Biochemist: The starting design is a 93-residue minibinder: SELDKLIDEYAKEMDKAMKKYGVSEEIRKAQTGYQAAVMRHMLGEDPSVETLKHILKILEVAVVENYSDNPELKNLLLSILKKYIDKMKKVLQ

Its target is a ubiquitin-like domain-containing protein from jawed vertebrates: MGDIYQIVVIGFRGEKKTVDVATSEDDFNKTTISAFKEKLMVKFPELKGAQFRMMFTDVQLEDTDTFSMRKILNKSTIFLIVRMPGGAAPAHTHTHTHPAG

The two are predicted to dock like this:
Amino acid sequence: MGDIYQIVVIGFRGEKKTVDVATSEDDFNKTTISAFKEKLMVKFPELKGAQFRMMFTDVQLEDTDTFSMRKILNKSTIFLIVRMPGGAAPAHTHTHTHPAG
Amino acid sequence: SELDKLIDEYAKEMDKAMKKYGVSEEIRKAQTGYQAAVMRHMLGEDPSVETLKHILKILEVAVVENYSDNPELKNLLLSILKKYIDKMKKVLQ
């Protein structure tokens, strides 16, 4: 049975969730940020249709980055930043929750 | 802890500033909750001045992203953030 490689995510309301990414180190290292975003939407369905940024430490992650390029390791923490302008409702069609700023 | 108290004071002051400018309760709760969670998570892992530098950068991005269209409120929120980062630095030094 393979290992489970995971990322800890601090979501838009401050919720801490663990996201399963891969069952091998090689697959984990090759994971792109765009692929990881798709896995995130399973855990955070309110992100579907939203624009958001992802931060690892103090670096903003780009869609074409891989986990190895950014030295993201098993159980590293990624911080979501969802655009939620003050006084405006978020552009979600499936939920009523507002993303954290 | 002293850091936990400062995080709570920060969240309250941010909420008060946002409320003064008419930000809805739902948005204020979400944004201040997120910011406190970032601080608690990162300082819980490593309560250091270096960690505070990372927190500052993350939360500056969040404030700018959400308030670029309201420069007066944006600048007020950034000033509150910087004030509390400085207070936390003093606790850690």

How do they fit together?

Structural biologist: Binder helix 2 lies along target residues I10 to G14 and T77 to L80. Helix 3 covers the target's M55, D58 and I81, reaching R53 and the loop from R83 to G86. All structures and outcomes here are computed predictions, with no binding measured.

Biochemist: Each candidate edits the binder that is the running best. What does E50K do?

Structural biologist: E50, in helix 3, has no steady target contact. Predicted binding is improved, and the edit is kept. The lysine finds no partner either, while binder K57 loses its salt bridge to target D58. The contacts don't explain the gain.

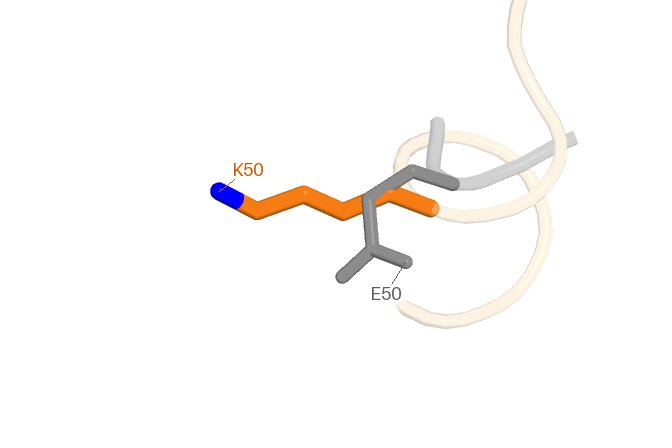
E50K, with no target residue near enough to draw; close-ups show old side chains gray, new ones orange and target residues blue. These views use one predicted model apiece and draw its polar contacts as dashes; the text goes by what most predictions agree on, which may be fewer bonds.

Biochemist: What about A37F with A62I?

Structural biologist: A37 in helix 2 rests against target G14, and A62 in helix 3 against target I81. The pair is computed to be highly unfavorable. F37 adds target I10, and I62 still meets I81. A ring may crowd the close approach to G14, but neither edit is isolated.

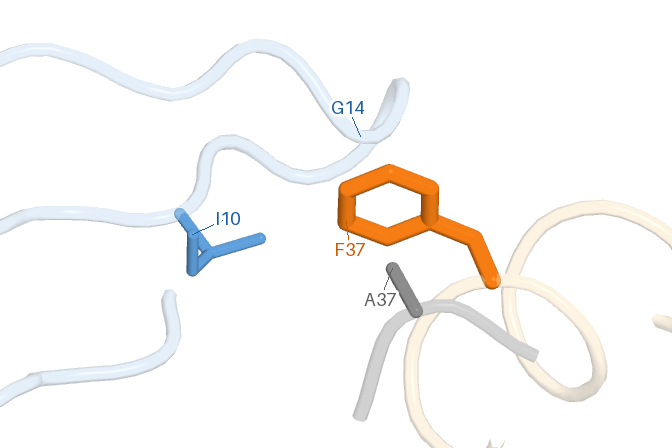
A37F beside target I10 and G14.

Biochemist: And Q31M with E65D?

Structural biologist: Q31 in helix 2 hydrogen-bonds to target M84's backbone. E65 in helix 3 forms a salt bridge with target R53 and lies against I81 and R83. Predicted binding is reduced. Methionine drops the hydrogen bond, and the shorter aspartate keeps the bridge but loses the I81 and R83 packing. Either loss could matter.

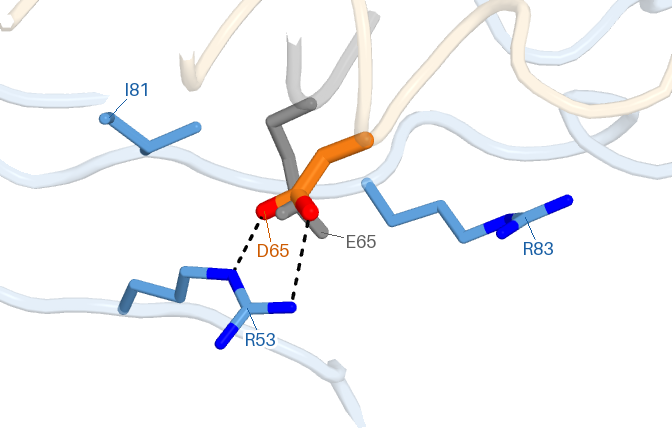
E65D with target R53, I81 and R83.

Biochemist: How do E45D and Y67E fare?

Structural biologist: E45 in helix 2 grazes target T77, and Y67 in helix 3 covers target G86. This candidate is far inferior by the score. D45 has no steady contact and E67 only skims G86, perhaps because it lacks a flat ring to lay against the backbone.

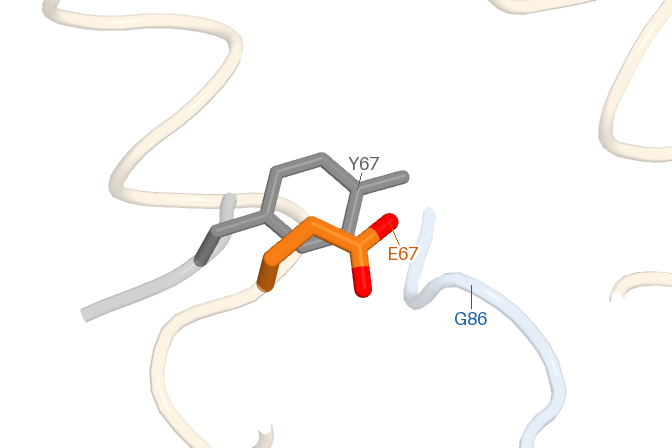
Y67E near target G86.

Biochemist: What does E65H do?

Structural biologist: It replaces the glutamate paired with target R53, and is predicted to impair binding. Histidine still touches target R53, I81 and R83, but apparently gains nothing to offset the lost salt bridge.

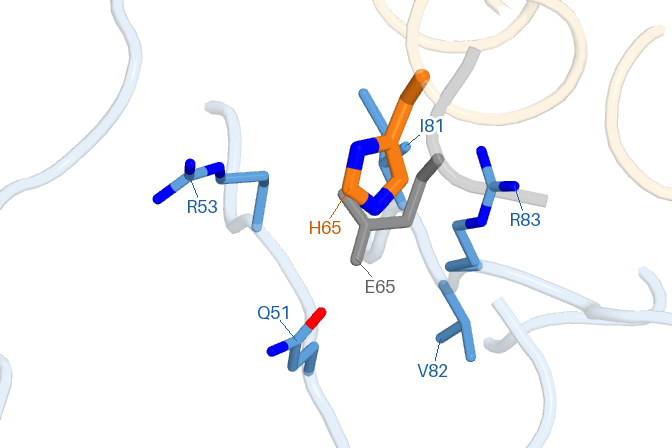
E65H among target R53, I81 and R83.

Biochemist: And E65Y?

Structural biologist: The same bridging glutamate goes, and predicted binding is essentially unchanged, so E65 stays. Tyrosine adds contacts with target F52 and V82, including a hydrogen bond to F52's backbone. That broader fit may compensate for the charge.

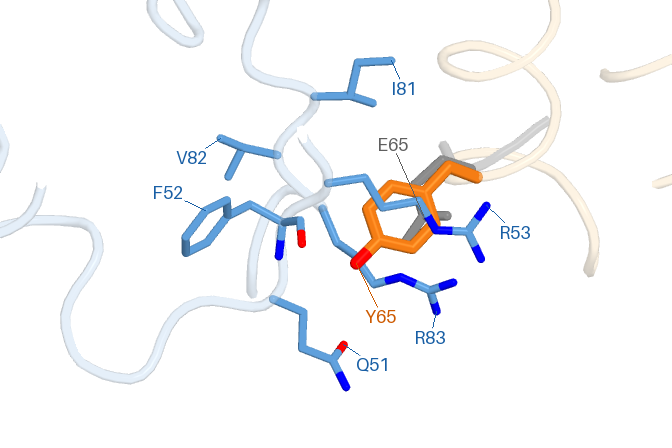
E65Y with target F52, R53 and I81 to R83.

Biochemist: What about A37L with N66P?

Structural biologist: A37 sits against target G14, while N66 in helix 3 hydrogen-bonds to the backbone of target M84 and G86. The pair is predicted to destabilize the complex greatly. The binder shifts, L37 adds target I10 and E15, and P66 merely brushes target A88. Proline has no NH to donate, which probably helps release the loop.

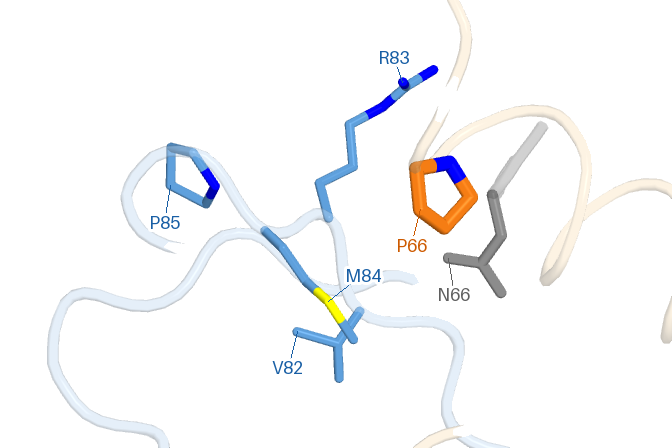
N66P beside target V82 to P85.

Biochemist: And E65I with L73Q?

Structural biologist: E65 pairs with target R53, and L73 in helix 4 has no lasting target contact. The candidate is inferior by the score. Isoleucine touches target R53 and R83 without the salt bridge or the I81 contact. Glutamine might also disturb the binder's own packing.

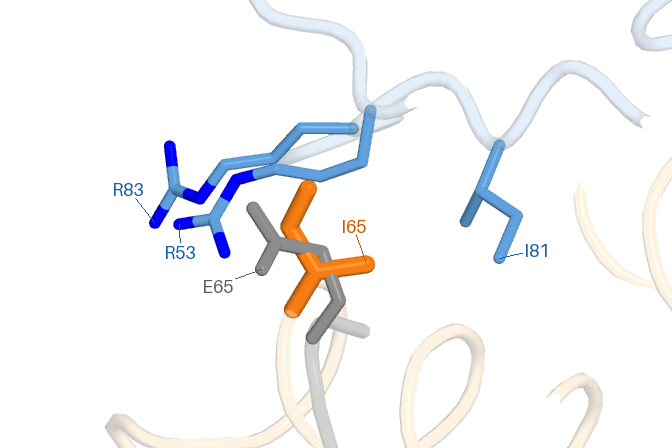
E65I with target R53, I81 and R83.

Biochemist: What happens with Q31E?

Structural biologist: Q31 offers its amide to target M84's backbone. Predicted binding is sharply reduced. Glutamate touches M84 without that bond, and a negative charge with no partner is probably costly there.

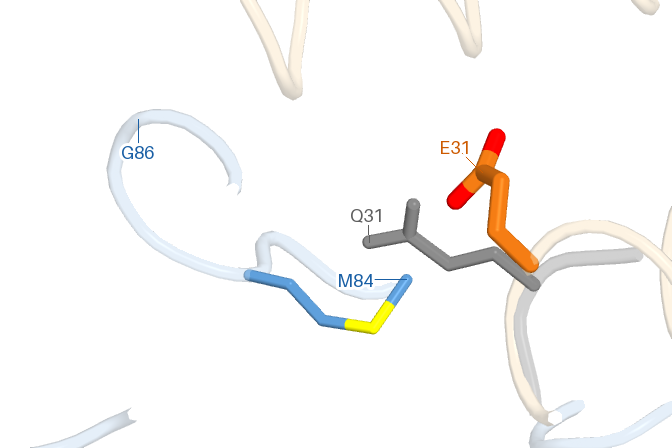
Q31E near target M84 and G86.

Biochemist: How about V23H with S68A?

Structural biologist: Both sit in binder loops, V23 against target G86 and S68 just reaching target R83. The pair is computed to be very unfavorable. H23 only grazes target A88, A68 has no steady partner, and hydrogen bonds to target R83 and M84 disappear elsewhere. The target's loop seems less well seated.

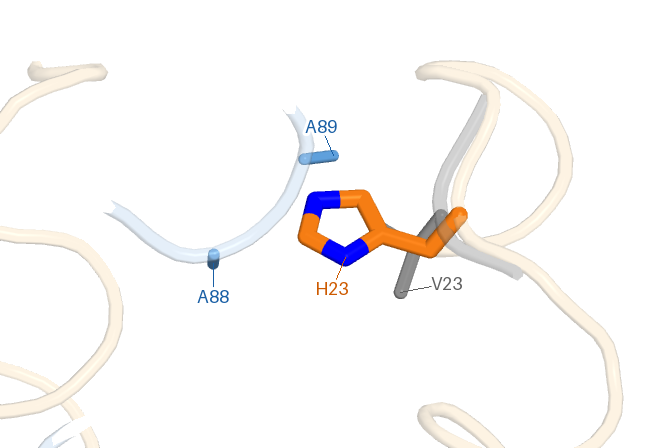
V23H near target A88 and A89, with the old binder laid onto the new pose.

Biochemist: And G22Y with V61Y?

Structural biologist: Loop residue G22 has no regular target contact, while V61 in helix 3 nestles among target M55, Q60 and I81. The edits are predicted to impair binding severely. Y22 finds no partner, although Y61 reaches target R53 and hydrogen-bonds to Q60. Crowding at 61 or losing a flexible glycine could be responsible.

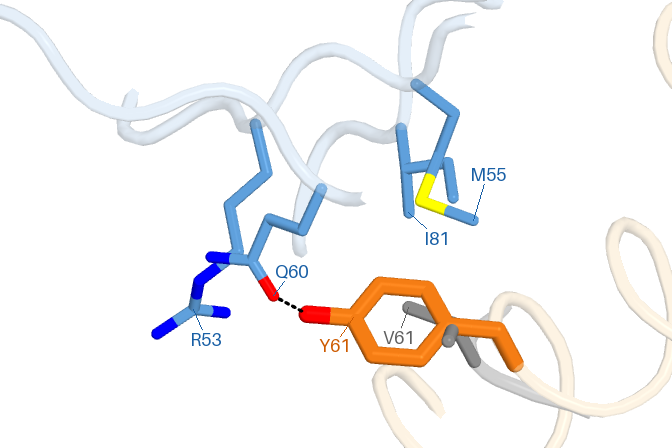
V61Y among target R53, M55, Q60 and I81.

Biochemist: What do H41L and D69W do?

Structural biologist: H41 in helix 2 hydrogen-bonds to target T77 and touches F79, and loop residue D69 forms a salt bridge with target R83. This candidate is far inferior by the score. L41 contacts only target I10, and W69 skims target G86 and G87. Two polar pairings vanish, and either may count.

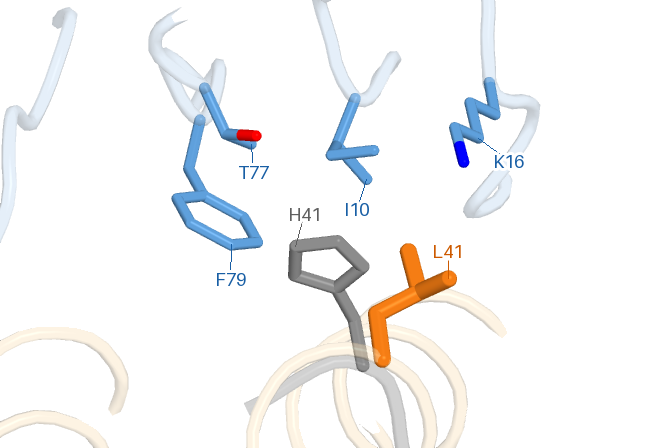
H41L with target I10, K16, T77 and F79.

Biochemist: And A37S with D69S?

Structural biologist: A37 meets target G14, and D69 pairs with target R83. Predicted binding is greatly reduced. S37 gains a hydrogen bond to G14's backbone, while S69 hardly reaches target G87. The cost could lie in the lost bridge or in burying a hydroxyl.

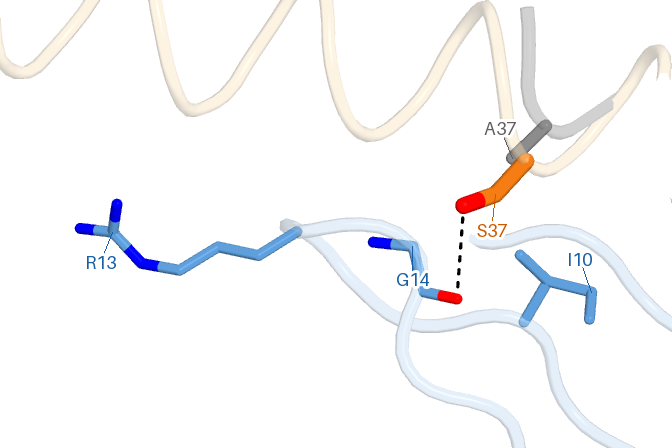
A37S beside target I10, R13 and G14.

Biochemist: What about Y21W with Y34T?

Structural biologist: Y21 in helix 1 has no steady target contact. Y34 in helix 2 spans target I10, G11, F12 and L80, hydrogen-bonding to L80's backbone. The pair is predicted to destabilize the complex strongly. W21 stays unengaged, T34 holds only target G11, and the binder shifts. Threonine is probably too small to span both strands.

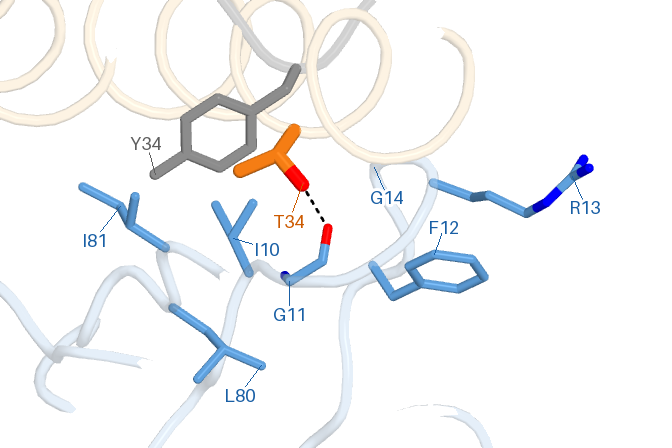
Y34T with target I10 to G14, L80 and I81.

Biochemist: And Y34W?

Structural biologist: It replaces that same strand-spanning tyrosine. Predicted binding is about unchanged, so Y34 stays. Tryptophan hydrogen-bonds to the backbone of target I10 and L80 and also meets G11, G14 and I81, suggesting that another large aromatic can serve.

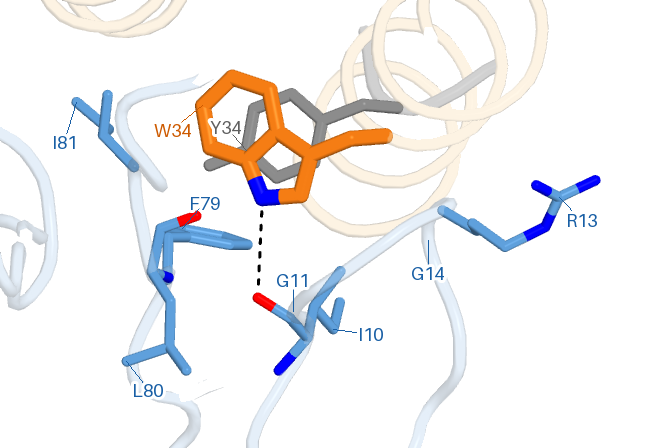
Y34W among target I10, G11, G14, L80 and I81.

Biochemist: What does E45D do alone?

Structural biologist: E45 only brushes target T77, yet the edit is computed to be unfavorable. Aspartate loses that touch, and binder E65 leaves target I81, changes too modest to explain much. The larger penalty when Y67E accompanies it suggests that Y67E has its own cost.

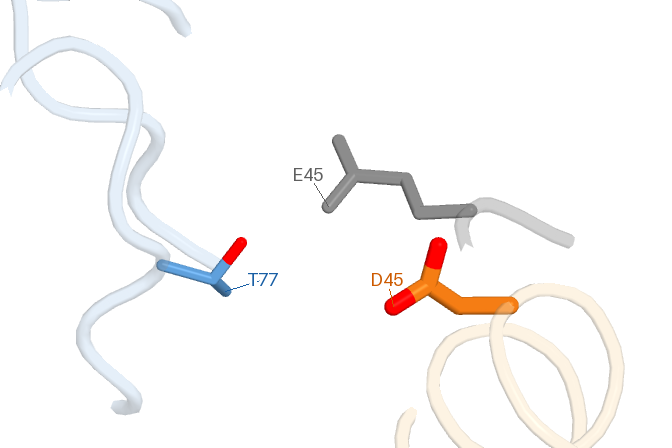
E45D near target T77.

Biochemist: How do D8E and A62Q fare?

Structural biologist: D8 in helix 1 has no lasting target contact, and A62 touches target I81. The candidate is superior by the score and becomes the running best. E8 stays unengaged and Q62 still meets I81. Binder N66 gains a hydrogen bond to target V82's backbone, while binder Q31 loses its bond to M84. The loop may settle differently, but neither edit can take sole credit.

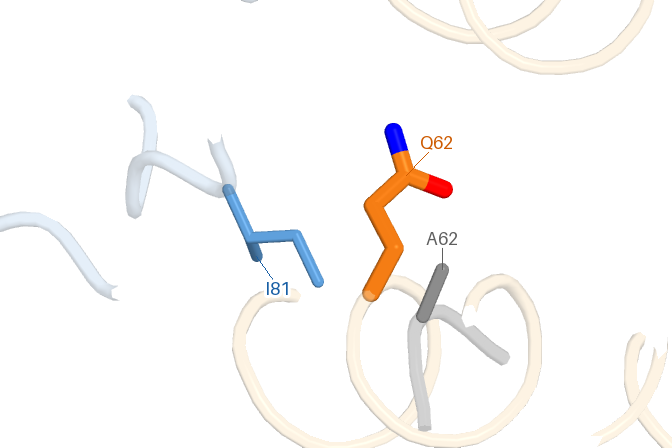
A62Q beside target I81.

Biochemist: And I58M?

Structural biologist: I58 in helix 3 sits against target M55, T57 and F79. The edit is predicted to impair binding greatly. Methionine keeps those contacts and adds target D58, but binder V61 loses target M55 and I81. The longer, unbranched chain may unseat the neighboring turn of helix.

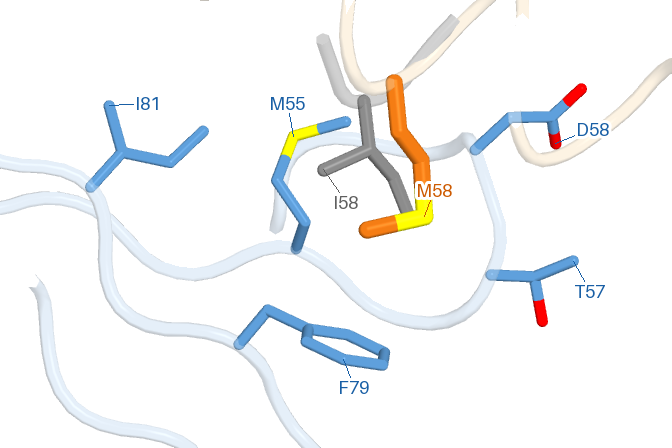
I58M with target M55, T57, D58, F79 and I81.

Biochemist: What about H54Y with P71K?

Structural biologist: H54 in helix 3 lies against target T57 and D58, and P71 in helix 4 has no steady target contact. Predicted binding is improved, and both edits are kept. The contacts stay the same, so they don't explain it. Tyrosine might cover that loop better, or lysine might suit the helix.

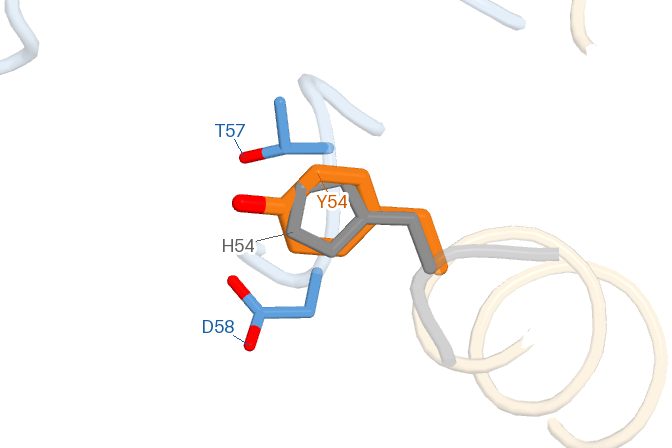
H54Y beside target T57 and D58.

Biochemist: Which design is best overall?

Structural biologist: The one carrying D8E, E50K, H54Y, A62Q and P71K. It is far superior to the start by the score, and its interface is predicted with confidence.

Its sequence is: SELDKLIEEYAKEMDKAMKKYGVSEEIRKAQTGYQAAVMRHMLGEDPSVKTLKYILKILEVQVVENYSDNKELKNLLLSILKKYIDKMKKVLQ

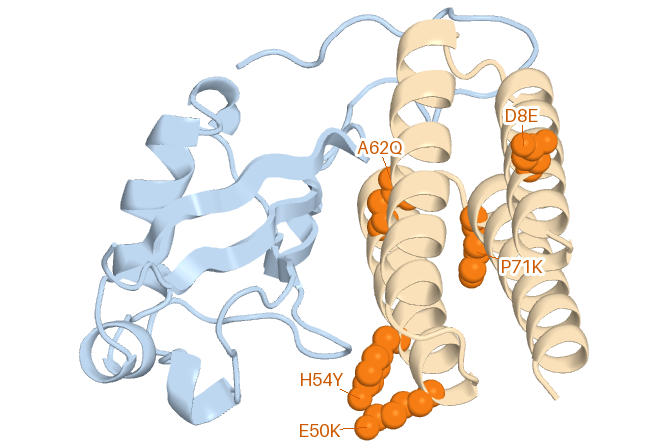
The final complex, with the target pale blue, the binder pale orange and side chains that differ from the start as orange spheres.

Biochemist: So what does this target want from a binder?

Structural biologist: On helix 2, the predictions favor a large aromatic at 34, spanning target I10 and L80, and glutamine over glutamate at 31. Paired edits also point to a small alanine at 37 against target G14, and to histidine at 41 bonding with target T77.

On helix 3, they favor compact, branched hydrophobics over target M55, F79 and I81: isoleucine at 58 and, less certainly, valine at 61. Position 65 suits either a glutamate that reaches target R53 or a broadly fitting tyrosine. Lysine is favored at 50, and Y54 and Q62 each belong to a favorable pair. Binder N66, Y67 and D69 appear worth keeping along the target loop around R83.

The predictions argue against methionine at 58, histidine at 65 and a shorter acid at 45, and more tentatively against bulk at 37 or 61, a small residue at 34 and proline at 66. They favor keeping both helices and the target's loop seated, since an added contact often comes with losses elsewhere.